Researcher: The target is an acyl-homoserine-lactone synthase from Betaproteobacteria: MHCVAGRREELPPHLMEAVGRYRHKVFVSHLGWSLRSSGEVEADEFDGPDAVYVSSQDKHGHVNGVARLLPTTVPYLLEKVFPSLWGGLELPRSAEVWELSRFAAVDFDTCASLANQASASHAASLFQQVVRIAAEHGARTLITVSPVGMERLLRVNGFRAIRAGVPAQQGGCSVVALSIPLSEYMEVWQ

The starting design is a 65-residue minibinder: SDEKLKEFLEKHDKFIDGFMNNDDATEEEWLEQQAELIKMIKELSDNKKVQEAALKMFLYFGLLF

The predicted pose of the binder on its target:
Amino acid sequence: MHCVAGRREELPPHLMEAVGRYRHKVFVSHLGWSLRSSGEVEADEFDGPDAVYVSSQDKHGHVNGVARLLPTTVPYLLEKVFPSLWGGLELPRSAEVWELSRFAAVDFDTCASLANQASASHAASLFQQVVRIAAEHGARTLITVSPVGMERLLRVNGFRAIRAGVPAQQGGCSVVALSIPLSEYMEVWQ
Amino acid sequence: SDEKLKEFLEKHDKFIDGFMNNDDATEEEWLEQQAELIKMIKELSDNKKVQEAALKMFLYFGLLF
């Protein structure tokens, strides 16, 4: 898997545009989310200077996976959009706790690509890269909002996810805040 | 065949519903369901409805808000 990671200022402008177009295609066009977009580019208020983007590319350089990492030291999506999903006393505000959002690992290409996507190996590989990059930026814990089935998916791929609150219905699915401690995985990379 | 396509779509829809709404499947049962769907997708890969269902499965599989 070929991945590129960095803040907007560290990335080529054409890659940042491709990330925004890929997000639009996945979340707006295919999933029908009522998200703010401009033309065929999806971006929201959390796409600030502190966000770290992870993208994967196919052999032709086309984006086929994205993720956004945001330190909880700045405003983040769980805090501003889904605060009721957090079951703790206080929402995280730490350089060691980062939020993962806008994760998608679908390749829109032919039947061979569909077979690879259907095996879920591409999504697992991208998530492993996301964990590595987050740890490189000082994260010890990832938090995210996801469908409840993601707990099982993470667990069977060797990641321990802990519910950080009670699931709630959102747009026809049950979503939950998850906490993913990274300490067990940091020793493997050292 | 049309029978295989119908069987795939029914299993796919049940799998997605369980993923989105937390079914009672064990990890082993879930892995078996996923492997079966992947096998059927490969066998039926030329069918446009199968391609669309596989794309949807993968969208939810890797989806974080």

Where does it sit?

Modeller: Every structure and outcome here is a computational prediction, with nothing measured. The binder's tail, Leu63 to Phe65, lies among hydrophobic target residues, including Trp33, Phe103 and Val175, and hydrogen-bonds to the target's backbone. Binder helix 1 meets the target around Gly149, helix 2 near Arg152 and Ala118, and helix 3 near Val106. Each trial edits the best design so far, called the parent.

Researcher: In helix 2, Ile38 touches the target's Ala118 and Ser119. What does Ile38Leu do?

Modeller: It ties with the parent, which stays. Leucine finds no lasting contact, suggesting that this packing contributes little.

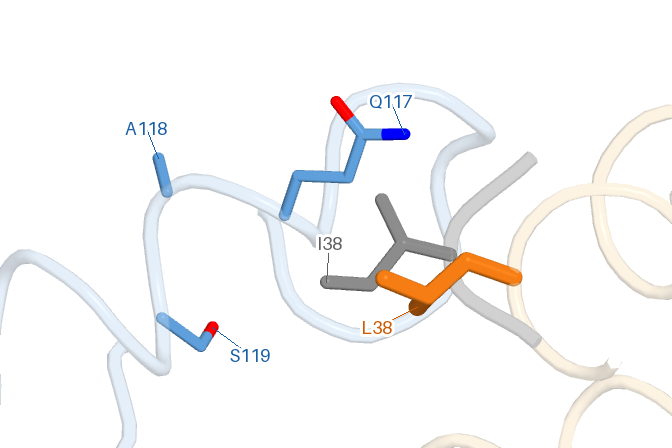
Ile38Leu beside target Gln117, Ala118 and Ser119, with the old side chain gray, the new one orange and target residues blue. In every panel, a dashed line is a polar contact in that particular model; the text counts only contacts that most of the models share.

Researcher: Phe58, in helix 3, rests against target Gln117. And Phe58Tyr?

Modeller: There is no real change, so it is dropped. Tyrosine hydrogen-bonds to the target's Ala105 backbone and adds contacts with Val106 and His122, without evident benefit.

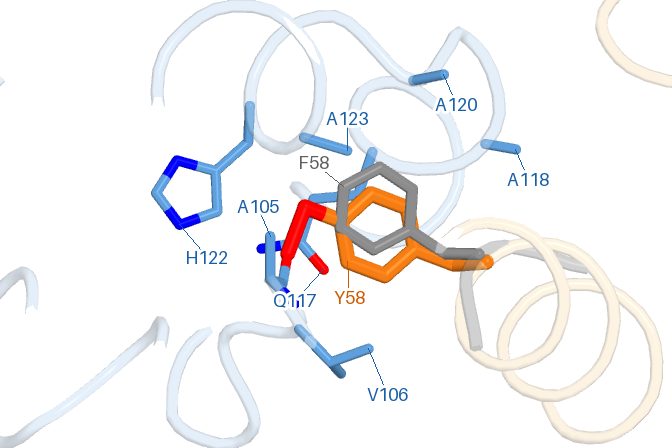
Phe58Tyr with target Ala105, Val106, Gln117 and His122.

Researcher: In the terminal loop, Phe61 touches target Leu153, while Leu64 sits among target Leu100, Phe103, Ser146 and Met150. What about Phe61Val with Leu64Ile?

Modeller: The pair outperforms the parent in silico and is carried forward. Val61 still touches Leu153, while Ile64 trades Ser146 for target Thr144 and loses a backbone hydrogen bond to target Arg102. The beta-branched side chains may fit better, but neither edit can be credited alone.

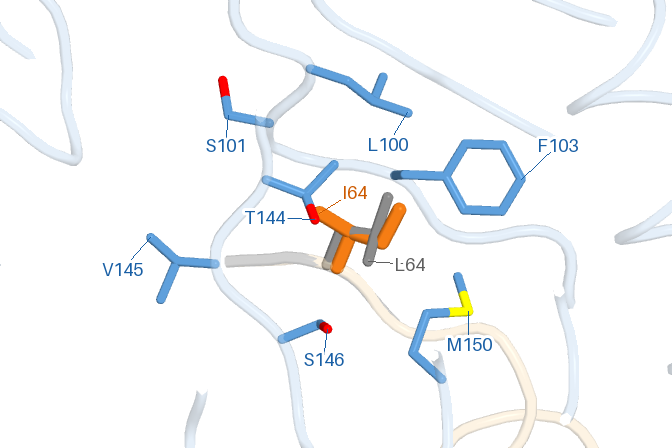
Leu64Ile among target Leu100, Phe103, Thr144, Ser146 and Met150.

Researcher: The terminal Phe65 now contacts target Trp33, Phe82, Val145, Pro147 and Val175. How does Phe65Met fare?

Modeller: It underperforms in silico, so phenylalanine stays. Methionine keeps the backbone hydrogen bonds and all those neighbours except Pro147. Its flexible, unbranched chain may be costlier to hold still in this pocket.

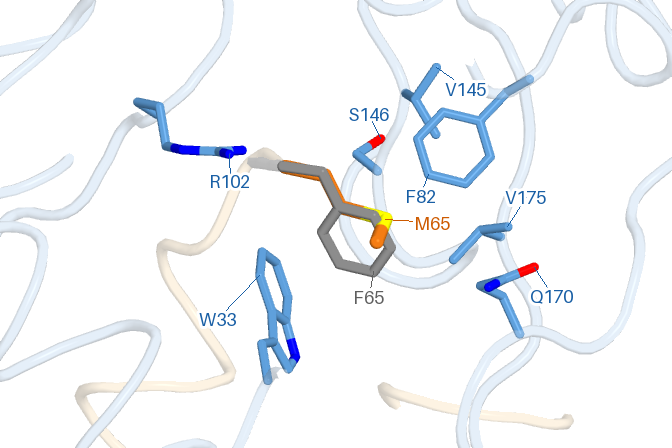
Phe65Met with target Trp33, Phe82, Val145 and Val175.

Researcher: Asn21, in helix 1, hydrogen-bonds to the target's Gln169 and Ser174 backbone, and Gln34, in helix 2, grazes target Ala120. What comes of Asn21Ser plus Gln34Phe?

Modeller: In silico, the parent outperforms this pair and remains. Ser21 only brushes target Val148 and Ser174, and Phe34 has no stable partner. Losing asparagine's hydrogen bonds is a plausible cause, though the two effects cannot be separated.

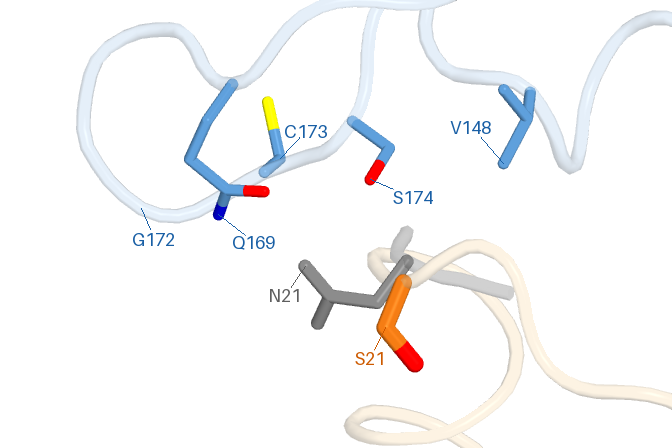
Asn21Ser near target Val148, Gln169 and Ser174.

Researcher: Leu55, in helix 3, lies against target Phe108 and Cys111. What about Leu55Phe?

Modeller: The result is level, and leucine stays. The ring also reaches target His30 and Val106, so there seems to be room for bulk but little reward.

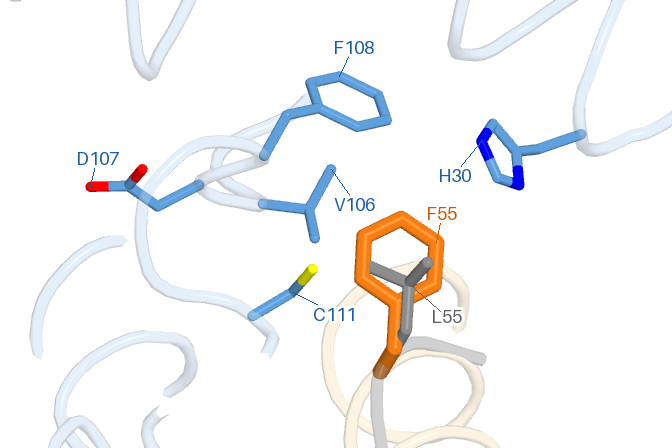
Leu55Phe with target His30, Val106, Phe108 and Cys111.

Researcher: In this parent, Phe58 touches target Ser119. What does Phe58Gln do?

Modeller: This variant outperforms in silico and becomes the parent. Gln58 lies against target Val106 and Gln117 and hydrogen-bonds to the Asp107 backbone, while binder Ile38 and Met57 gain contact with target Ala118. A slim amide probably suits this exposed backbone better than a ring, since tyrosine also made a hydrogen bond here without helping.

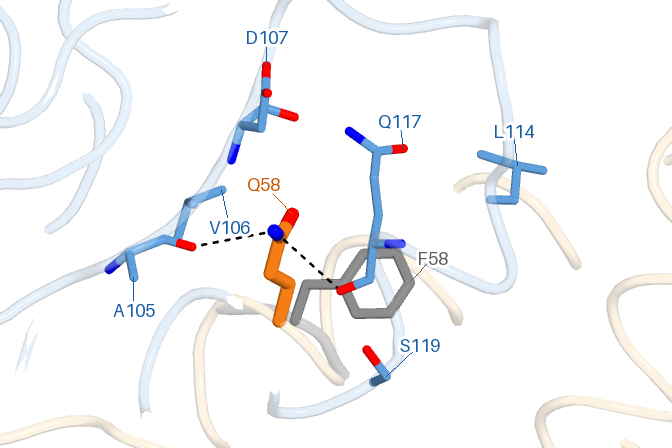
Phe58Gln with target Val106, Asp107, Gln117 and Ser119.

Researcher: Ala25, in the loop before helix 2, hydrogen-bonds through its backbone to target Arg152. Ile64 touches target Leu100, Phe103, Thr144 and Met150. And Ala25Val with Ile64Val?

Modeller: Together they match the parent and are not kept. Val25 adds packing against Arg152, and Val64 retains isoleucine's partners. The pocket apparently tolerates a smaller side chain, unless the two effects cancel.

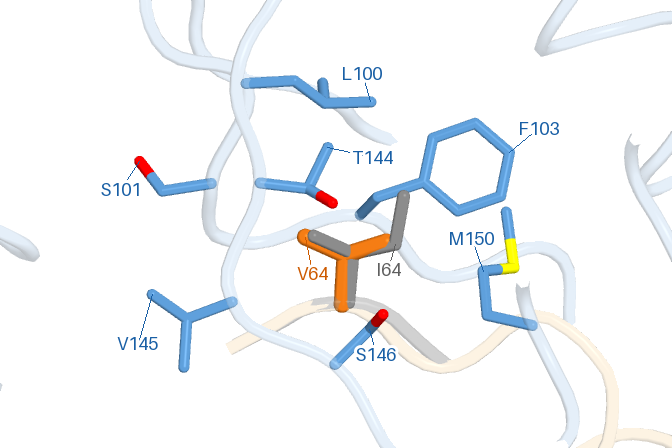
Ile64Val among target Leu100, Phe103, Thr144 and Met150.

Researcher: Gln58 contacts the target's Val106, Gln117 and Asp107 backbone. How does Gln58Trp compare?

Modeller: Tryptophan underperforms in silico, so glutamine stays. The ring lies instead against target Asn116, Ser119 and Ala120, the hydrogen bond disappears, and binder Ile38 and Met57 lose target Ala118. It may be too large for glutamine's niche.

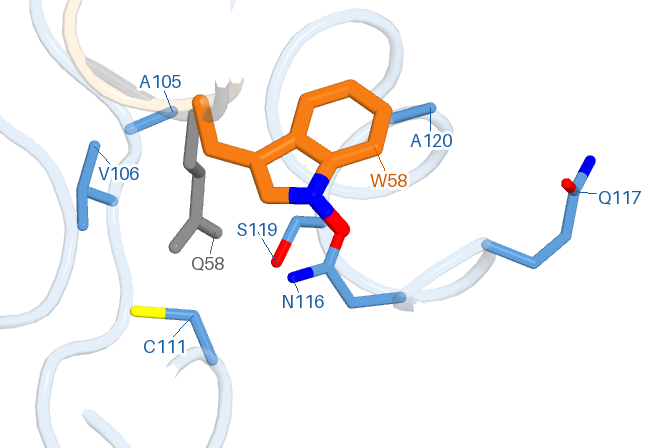
Gln58Trp with target Val106, Asn116, Gln117, Ser119 and Ala120.

Researcher: In the tail, Leu63 nestles against target Phe27, Leu31 and Trp33. What happens with Leu63Gln?

Modeller: It comes out about even, and the parent stands. Glutamine leaves that hydrophobic cluster for target Pro147. Binder Ile64 gains a backbone hydrogen bond to target Arg102, which might compensate.

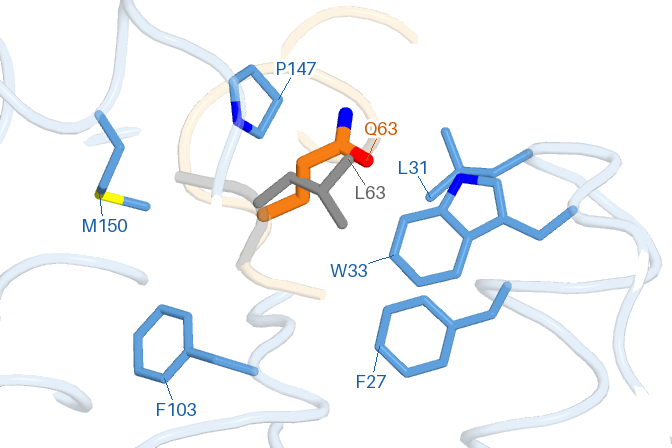
Leu63Gln with target Phe27, Leu31, Trp33 and Pro147.

Researcher: Glu27, in helix 2, now touches only target Val156. And Glu27Asp?

Modeller: Aspartate outperforms glutamate in silico and is kept. It retains Val156 and forms salt bridges with target Arg152 and Arg155. The shorter side chain probably places its negative charge where both arginines can reach it.

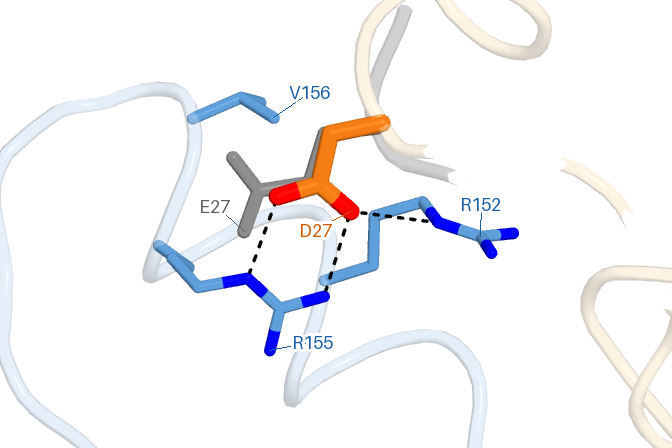
Glu27Asp beside target Arg152, Arg155 and Val156.

Researcher: Ile38 contacts target Ala115, Ala118 and Ser119, and Leu59, in helix 3, contacts target His30, Leu31 and Val106. What about Ile38Val with Leu59Ala?

Modeller: Little separates this variant from the parent, which stays. Val38 loses Ala115, and Ala59 keeps only target Leu31. Neither position appears to need its full bulk.

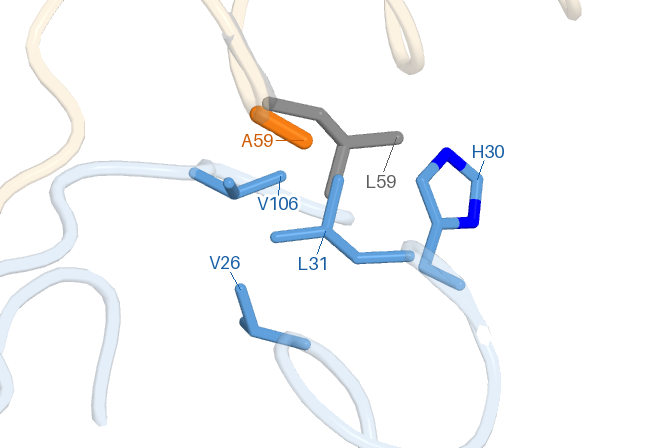
Leu59Ala with target Val26, His30, Leu31 and Val106.

Researcher: Val61 only skims target Ala120, Ala123 and Leu153. What does Val61Leu do?

Modeller: It outperforms the parent in silico and replaces it. Leu61 settles against Ala120. Nearby, binder Gln58 gains a hydrogen bond to the target's Ala105 backbone, and Ile64 one to the Arg102 backbone. Leucine's longer reach may help seat this whole stretch.

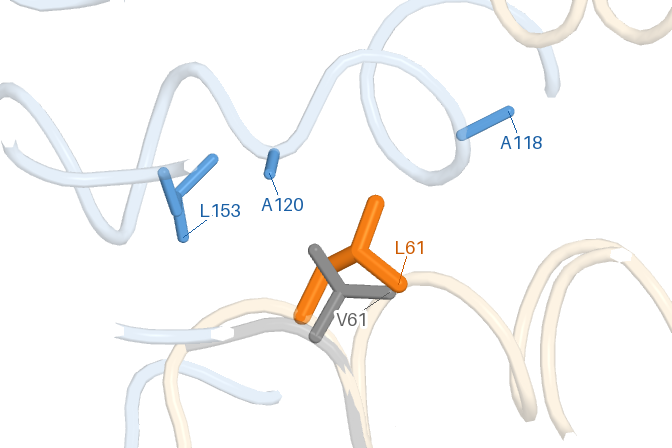
Val61Leu near target Ala118, Ala120 and Leu153.

Researcher: Ala25 still meets target Arg152 through its backbone. How about Ala25Thr?

Modeller: The two perform alike, so alanine remains. Threonine adds a side-chain hydrogen bond to Arg152, perhaps redundant because binder Asp23 and Asp27 already engage that arginine.

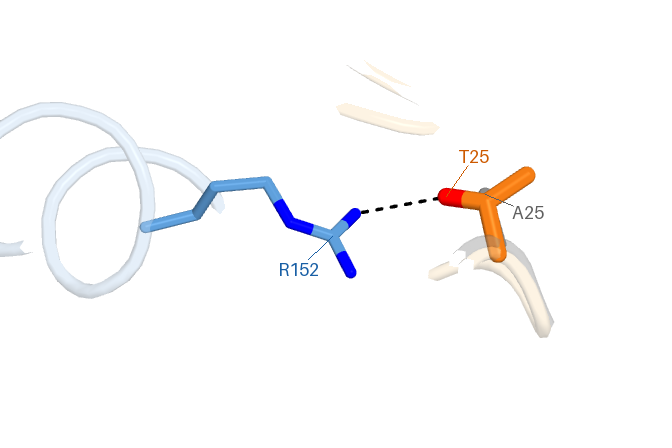
Ala25Thr beside target Arg152.

Researcher: Phe65 still sits among target Trp33, Phe82, Val145, Pro147 and Val175. And Phe65Leu?

Modeller: That is a draw, leaving the parent in place. Leucine keeps the backbone hydrogen bonds and exchanges Pro147 for target Ser146. Methionine also lost Pro147, so that contact alone cannot explain its result. Shape or flexibility may matter more than aromaticity.

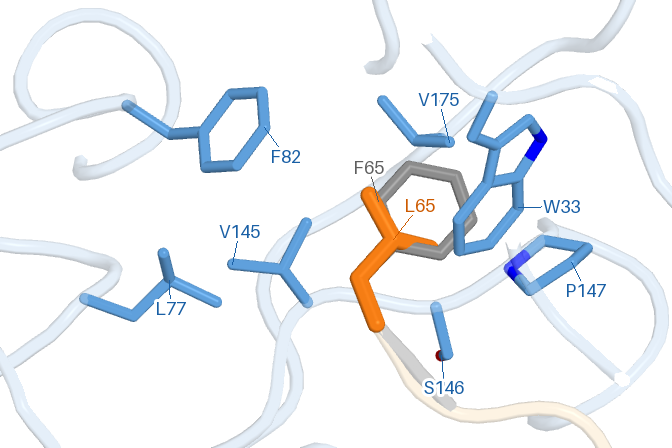
Phe65Leu with target Trp33, Phe82, Ser146, Pro147 and Val175.

Researcher: Which design is best overall?

Modeller: The one carrying Glu27Asp, Phe58Gln, Phe61Leu (by way of valine) and Leu64Ile: SDEKLKEFLEKHDKFIDGFMNNDDATDEEWLEQQAELIKMIKELSDNKKVQEAALKMQLYLGLIF

It far outperforms the starting design in silico, and its interface is predicted with confidence.

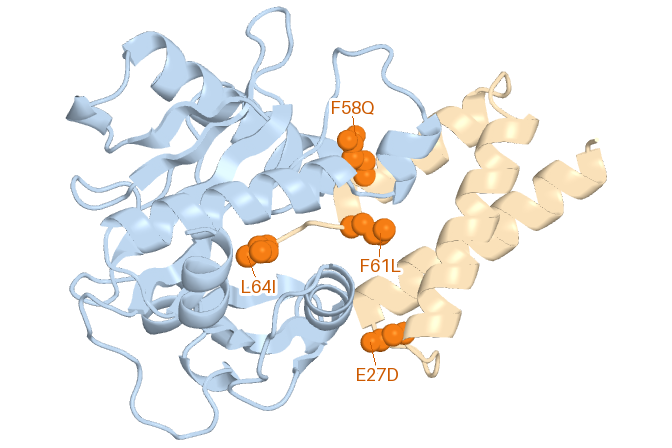
The final complex, with the target pale blue, the binder pale orange and side chains that differ from the start as orange spheres.

Researcher: What does this target want from a binder?

Modeller: The predictions favor a hydrophobic tail whose backbone pairs with target Arg102, Phe103 and Val145, with a branched aliphatic residue at binder position 64, phenylalanine or leucine at 65, and leucine at 61. They also favor well-placed polar groups: glutamine at 58 for the target's Ala105 and Asp107 backbone, and aspartate at 27 for its Arg152 and Arg155. Binder Phe19 and Met20 supply further packing and backbone bonds, though no trial tests them.

They disfavor tryptophan at 58, methionine at 65, and serine at 21 combined with phenylalanine at 34. Binder positions 25, 38, 55, 59 and 63 appear tolerant of the edits tried, and extra contacts alone do not ensure stronger predicted binding.